# Substitutions in a nanobody designed against a VRR-NUC domain

The target was a VRR-NUC domain-containing protein from Eubacteriales; the sequence used may be a single domain of it. The site comprised two helical stretches, adjacent strands and the C-terminal tail.

Target sequence: MTAPATSHKESYYQAKILQWLKRTYPAAFIWKAAAGPYSQGGIPDICAIIDGHFYGFEVKRPEGGRLSKLQELTIQKINAAGGTAAVVSYPADCQRIIEGAIQ

Starting nanobody (VHH, 120 residues): DVQLVESGGGLVQAGGSLGLSCAASGTISSVNIMGWYRQAPGKQREMVATSTYNGRTNYADSAKGRFTISRDNAKNTVYLQMNSLKPEDTAVYYCNYLDLLAPRPGADYWGQGTQVTVSS

Residues are numbered sequentially along each chain, not by an antibody scheme. All structures and binding effects here were predicted, not measured. Each variant was built on, and compared with, the baseline, meaning the best design up to that point.

## 1. Arg56Val and Arg104Glu

The nanobody's Arg56, in CDR2, hydrogen-bonded to the target's His53 and lay against it and Gln103. Arg104, in CDR3, had no lasting partner. Computed binding went down, and neither substitution was kept. Val56 only grazed the target's Ile102 and Glu104 found no steady contact, so losing arginine's reach to His53 was the likelier cost.

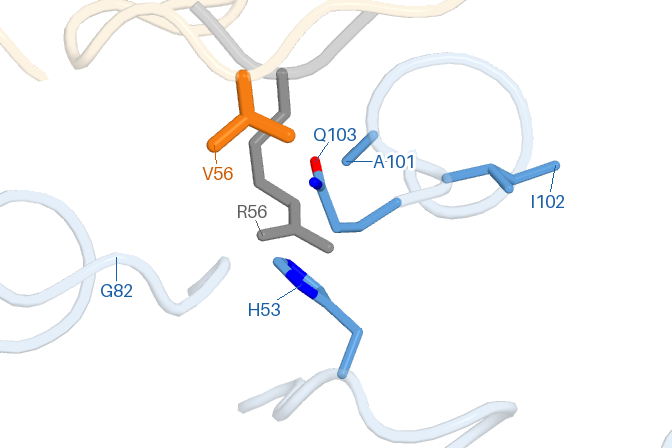
Arg56Val near the target's His53, Ile102 and Gln103, with the old side chain gray, the new one orange and target residues blue. Each close-up shows one of several predicted models, with close polar atoms joined by dashes; only those that persist from model to model count as bonds in the text.

## 2. Asn96Tyr

Asn96, in CDR3, hydrogen-bonded to the target's Arg96. The variant was predicted to bind far better and became the baseline. Tyr96 itself hardly met Arg96, but the nanobody shifted. Its framework Tyr37 left Arg96 for the target's Gly100 backbone and Ile102, and Met47 settled on Gly100, which Ile33 and Thr50 released. The gain probably came from this reseating.

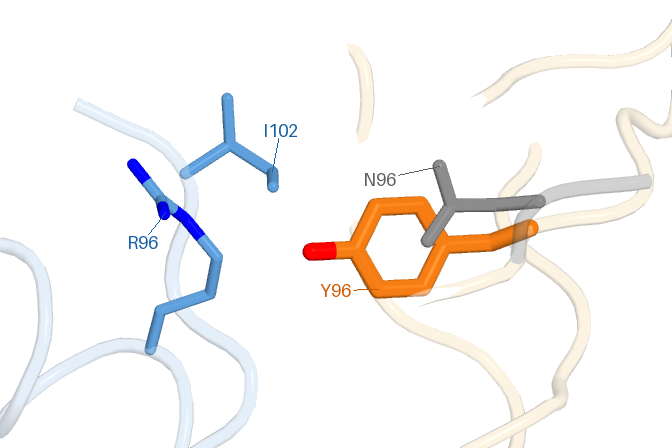
Asn96Tyr with the target's Arg96 and Ile102.

## 3. Leu98Tyr and Ala102Leu

In CDR3, Leu98 rested on the target's Arg96, and Ala102 brushed its Val87. Computed binding went up, and both substitutions entered the baseline. Tyr98 covered Ile97 as well as Arg96, while Leu102 remained marginal. The broader aromatic surface may have helped, though the pair was not separated.

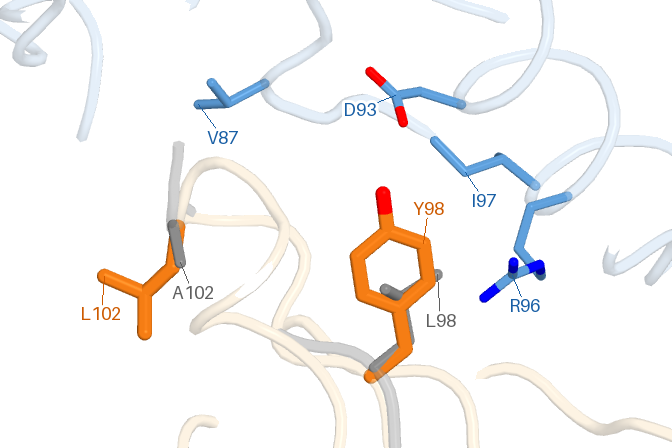
Leu98Tyr and Ala102Leu with the target's Val87, Asp93, Arg96 and Ile97.

## 4. Ile33Val

Ile33, in CDR1, now leaned on the target's Ile97. Removing one methyl group sent computed binding sharply down, so isoleucine stayed. Val33 made no steady contact, the pose moved, and the nanobody's Tyr37 lost the target's Gly100 and Ile102. This small hydrophobic contact apparently helped position the framework.

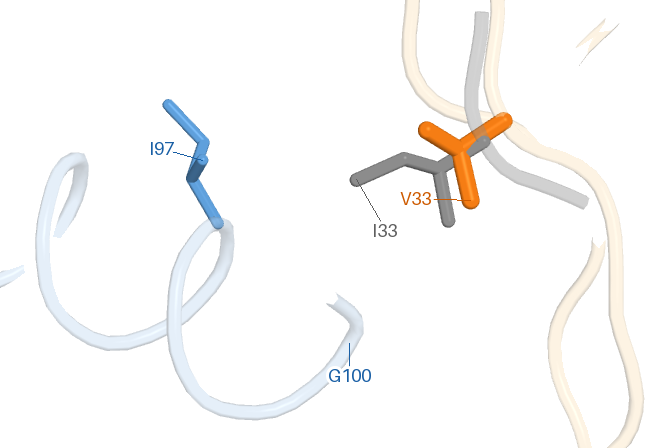
Ile33Val with the target's Ile97 and Gly100.

## 5. Leu100Ile and Arg104Met

Leu100, in CDR3, packed against the target's Ala86 and Ile97 and shared a backbone hydrogen bond with Val87. Arg104 now formed a salt bridge with the target's Asp93, close to the like charge of Arg96. The pair was predicted to bind much worse and was dropped.

Ile100 kept Ala86 and the backbone bond but lost Ile97, and Met104 merely lay against Asp93 and Arg96. The pose shifted, parting the nanobody's Ile33 from Ile97 and Tyr37 from Gly100. Either the altered branching or the missing charge could have been responsible.

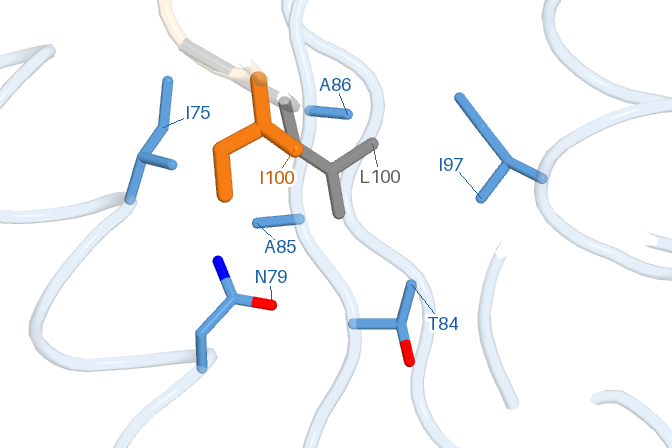
Leu100Ile with the target's Ala86, Ile97 and surrounding residues.

## 6. Leu102Ile and Arg104Ile

The nanobody's Leu102 skimmed the target's Val87, while Arg104 paired with Asp93. Computed binding fell, leaving the baseline as it was. The new Ile102 had no steady partner, and Ile104 rested on the target's Arg96. Relief from repulsion by Arg96 seemingly did not repay the lost salt bridge, although position 102 may also have contributed.

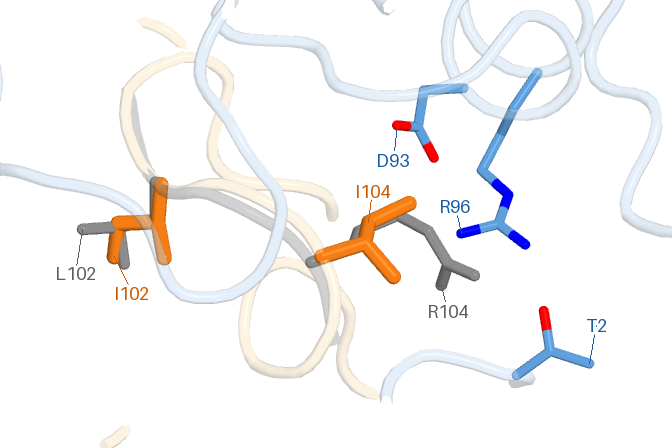
Arg104Ile and Leu102Ile with the target's Thr2, Asp93 and Arg96.

## 7. Leu101Trp and Asp108Trp

In CDR3, Leu101 sat against the target's Leu67, Glu72 and Ile75, and Asp108 formed a salt bridge with Arg96. Computed binding dropped steeply, and the variant was discarded. It could not be placed reliably on the target, so its contacts were unknown. Crowding by the indoles and loss of the ion pair were both plausible causes.

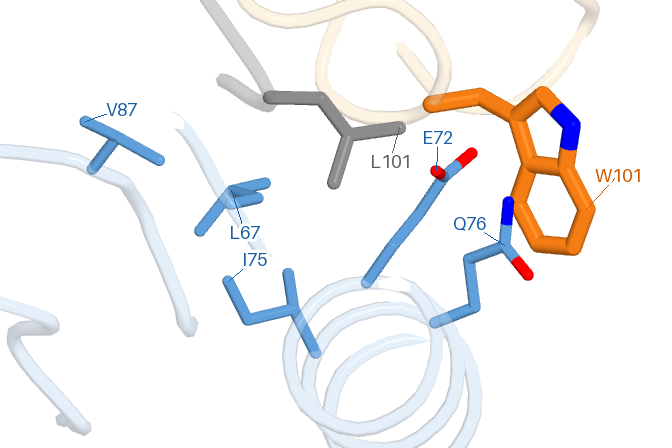
Leu101Trp, laid onto the baseline's pose, with the target's Leu67, Glu72, Ile75, Gln76 and Val87.

## 8. Tyr98Phe

The nanobody's Tyr98 lay across the target's Arg96 and Ile97. Without its hydroxyl, the design was predicted to bind far worse, so tyrosine remained. Phe98 touched the same residues, though the nanobody's Ile33 lost Ile97. The hydroxyl had shown no hydrogen bond to the target, and the contacts did not fully explain so large an effect.

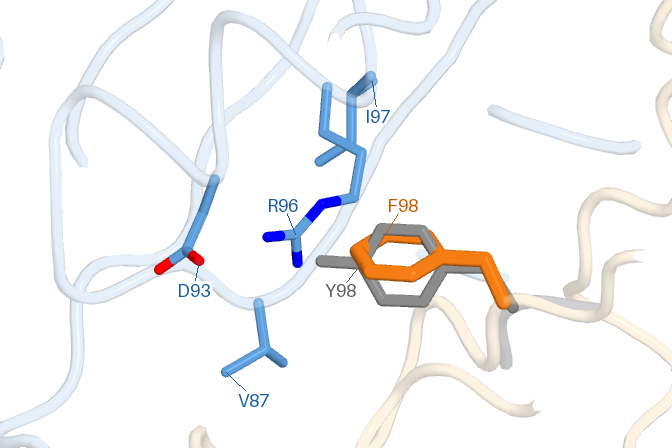
Tyr98Phe with the target's Val87, Asp93, Arg96 and Ile97.

## 9. Leu101Phe and Leu102Ser

The nanobody's Leu101 contacted the target's Leu67, Glu72 and Ile75, and Leu102 just reached Val87. Computed binding went down, and both leucines stayed. Phe101 kept those partners and added Gln76, while Ser102 remained peripheral. The contacts did not account for the loss, which could have come from either position.

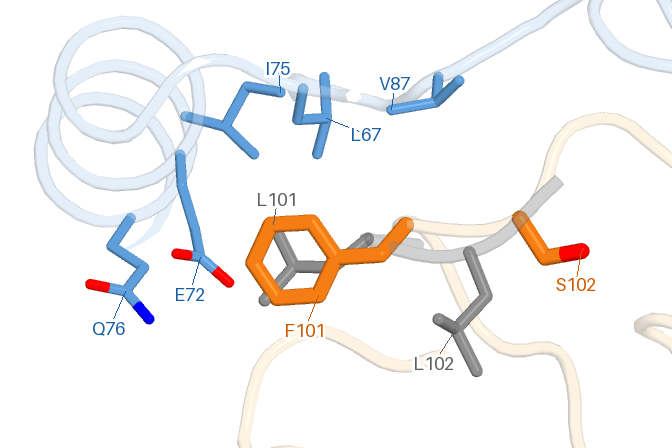
Leu101Phe and Leu102Ser with the target's Leu67, Glu72, Ile75, Gln76 and Val87.

## 10. Ile33Leu and Leu102Asn

The nanobody's Ile33 touched the target's Ile97, and Leu102 lay at the edge of Val87. This combination was predicted to bind much worse and was set aside. Asn102 stayed marginal, while Leu33 gave up Ile97 and only grazed Gly100. The pose changed, and framework residues Tyr37, Arg45 and Met47 lost packing on the target's tail. The resemblance to Ile33Val suggested that isoleucine's shape mattered, without clearing Asn102.

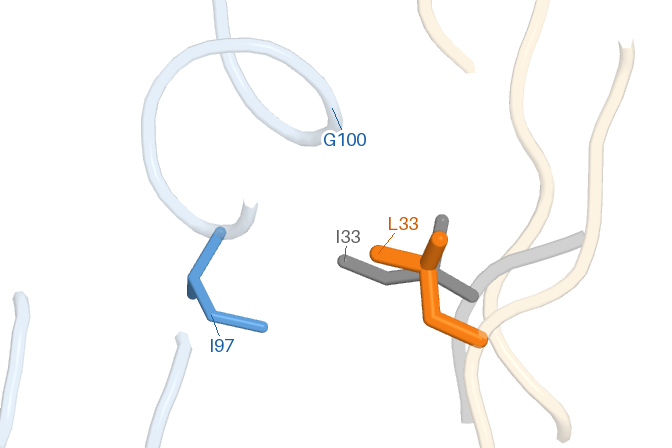
Ile33Leu with the target's Ile97 and Gly100.

## 11. Val31Trp

Val31, in CDR1, nestled against the target's Gln76 and Asn79. A large fall in computed binding followed, and valine was retained. Trp31 lay on Asn79 and Ala80 instead. The nanobody's Leu101 also lost the target's Glu72, and Asn58 its bond to the Ile98 backbone, suggesting that the bulky ring disturbed the fit well beyond its own position.

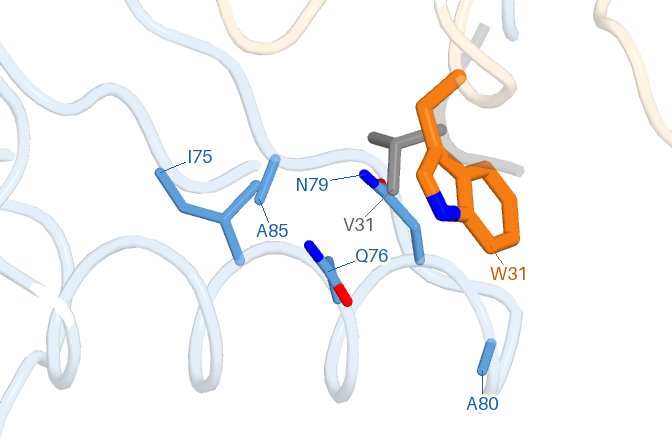
Val31Trp with the target's Gln76, Asn79, Ala80 and neighbors.

## 12. Leu102Phe

The nanobody's Leu102 made only glancing contact with the target's Val87. Phenylalanine was predicted to bind far worse and was not adopted. It was equally peripheral, but the nanobody's Tyr37 and Arg45 lost the target's Ile102, and Val31 lost Gln76. New hydrogen bonds, from Arg56 to the target's Thr84 and Tyr98 to the Val87 backbone, did not compensate. The effect was presumably indirect, perhaps through the shape of CDR3.

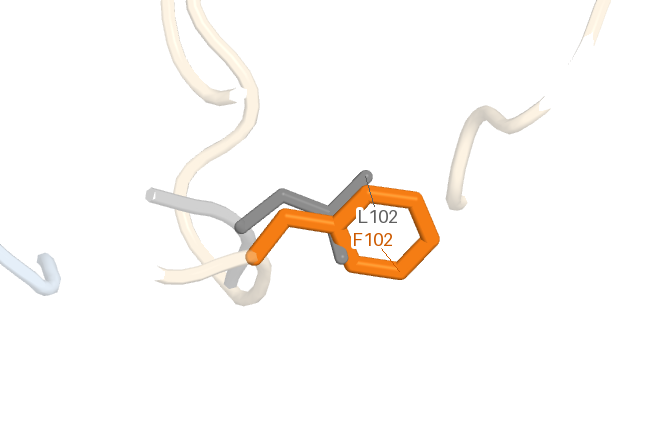
Leu102Phe, with no target residue close enough to be drawn.

## 13. Asn54Val and Tyr98Phe

Asn54, in CDR2, hydrogen-bonded to the backbone of the target's Asn79, and Tyr98 covered Arg96 and Ile97. Computed binding went far down, and the baseline stood. Val54 traded the bond for packing on Asn79 and Ala80. Phe98 kept its partners, but the nanobody's Ile33, Met47 and Asn58 each lost a contact. Since Tyr98Phe alone had been costly, valine's share was unclear.

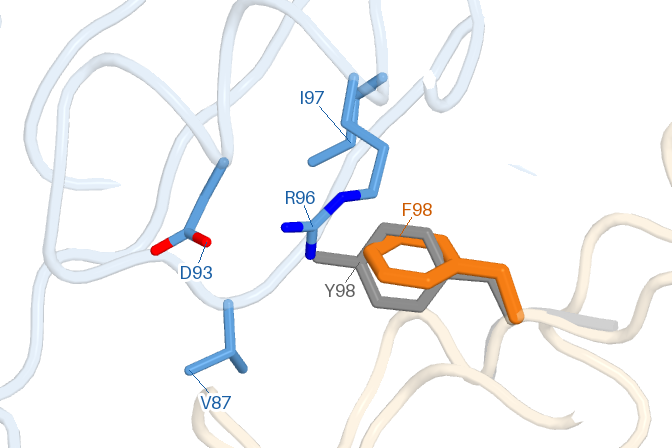
Tyr98Phe with the target's Val87, Asp93, Arg96 and Ile97.

## 14. Asn58Asp

Asn58, in CDR2, hydrogen-bonded to the target's backbone at Ile98 and Glu99. The aspartate variant was predicted to bind much worse and was rejected. No trustworthy pose emerged. Aspartate matches asparagine in size but cannot donate to backbone carbonyls, and its charge might have been unwelcome near Glu99.

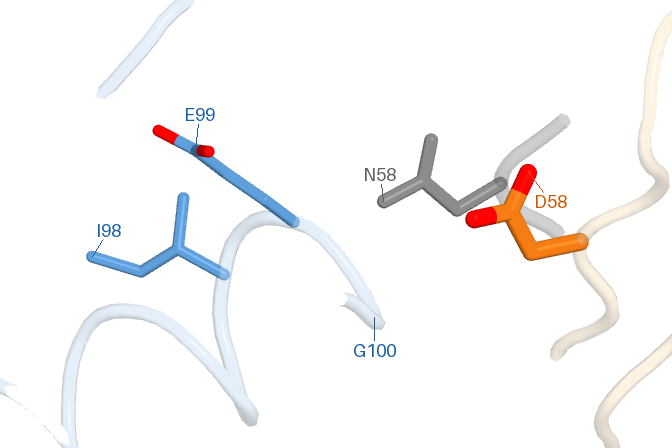
Asn58Asp with the target's Ile98, Glu99 and Gly100.

## 15. Asn54Tyr and Asp108Phe

The nanobody's Asn54 bonded to the target's Asn79 backbone, and Asp108 paired with Arg96. With aromatic residues at both positions, computed binding fell heavily, and neither was kept. Tyr54 lay on Asn79 and Ala80, while Phe108 scarcely reached Arg96. Packing seemed a poor replacement for the polar interactions, though the two costs could not be separated.

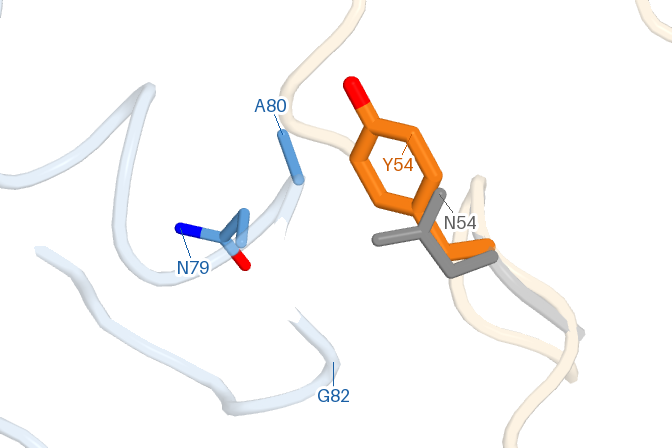
Asn54Tyr with the target's Asn79, Ala80 and Gly82.

## 16. Asn54Asp

Here the nanobody's Asn54, bonded to the target's Asn79 backbone, was changed alone. The variant was predicted to bind far worse, so asparagine stayed. Asp54 made only faint contact, and the nanobody's Arg56 took up the Asn79 backbone, while Ile33 lost the target's Ile97 and Tyr37 lost Gly100. Like valine and tyrosine, aspartate failed to keep the bond, suggesting that this position needed a compact donor.

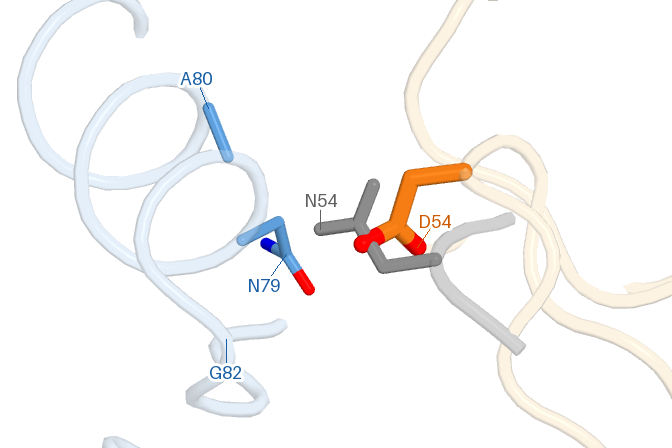
Asn54Asp with the target's Asn79, Ala80 and Gly82.

## 17. Tyr96Asn and Gly106Glu

By now the nanobody's Tyr96 both hydrogen-bonded to and lay against the target's Arg96, while Gly106, in CDR3, had no steady partner. Computed binding went up, making this variant the baseline.

The restored Asn96 bonded to Arg96, and the nanobody's Tyr37 regained its own bond to that arginine while still holding the target's tail. Glu106 made no lasting contact. Perhaps tyrosine was dispensable once the later CDR3 residues supported the shifted pose, but an indirect benefit from Glu106 could not be excluded.

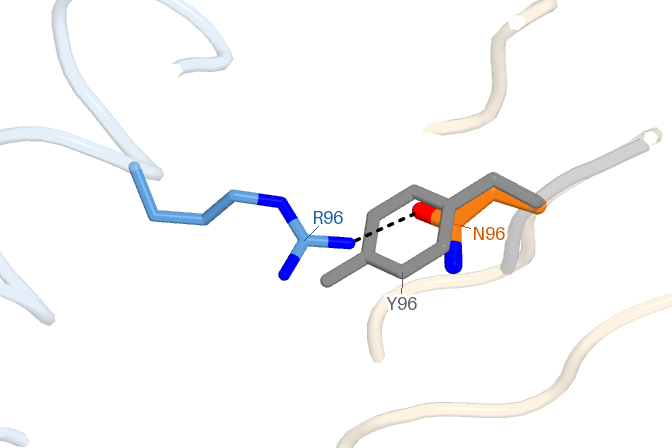
Tyr96Asn with the target's Arg96.

## 18. Arg56Leu and Asn96Ser

The nanobody's Arg56 bonded to and rested on the target's His53, and Asn96 bonded to Arg96. Computed binding went down sharply, and the baseline was unchanged. Leu56 lay on the target's Gly82 and Ile102, and Ser96 hardly reached Arg96. The nanobody's Tyr37 lost Gly100 and Ile102, while Ile33 and Thr50 returned to Gly100, as in the starting design. Both replacements were probably too short or too nonpolar to keep the original bonds.

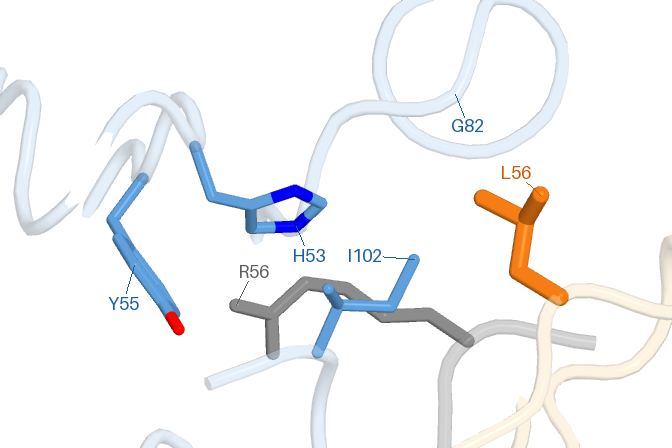
Arg56Leu with the target's His53, Tyr55, Gly82 and Ile102.

## The best design

Variant 17 was the best overall and was predicted to bind far better than the start, with a confidently modelled interface. It carried Leu98Tyr, Ala102Leu and Gly106Glu, with position 96 back to asparagine.

Final sequence: DVQLVESGGGLVQAGGSLGLSCAASGTISSVNIMGWYRQAPGKQREMVATSTYNGRTNYADSAKGRFTISRDNAKNTVYLQMNSLKPEDTAVYYCNYYDLLLPRPEADYWGQGTQVTVSS

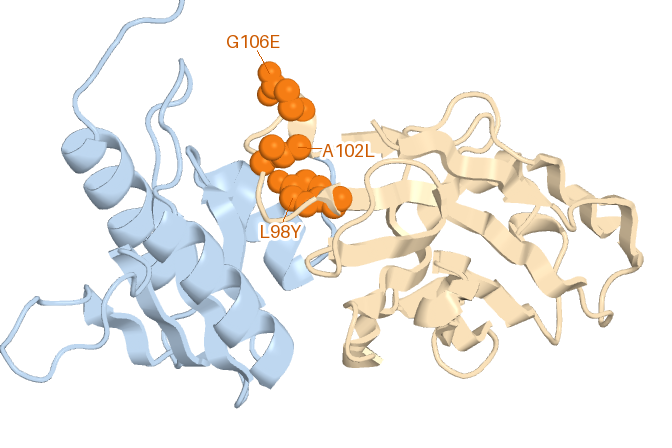
The final complex, with the target pale blue, the nanobody pale orange and side chains that differ from the start as orange spheres.

## What this target wants from a binder

The predictions favored surrounding the target's Arg96 with hydrogen-bond partners (Tyr37 and Asn96), an acid (Asp108) and a tyrosine ring (Tyr98), with Arg104 pairing with nearby Asp93. The target's Ile97 suited closely fitted hydrophobic side chains from Ile33, Tyr98 and Leu100, the last also bonding backbone to backbone with Val87. The helix bearing Ile75 and Gln76 was best met by the modest aliphatic residues Val31 and Leu101.

Around this core, the models preferred neutral amides at nanobody positions 54 and 58 for the target's backbone, and a long polar Arg56 for His53. Framework Tyr37, Arg45 and Met47 held the target's tail at Gly100 and Ile102.

The predictions argued against acids at nanobody positions 54 and 58, bulky rings at 31 and 102, and even the conservative Ile33Val and Tyr98Phe. Replacing salt bridges or hydrogen bonds with hydrophobic packing also looked unfavorable, although that evidence came from paired substitutions.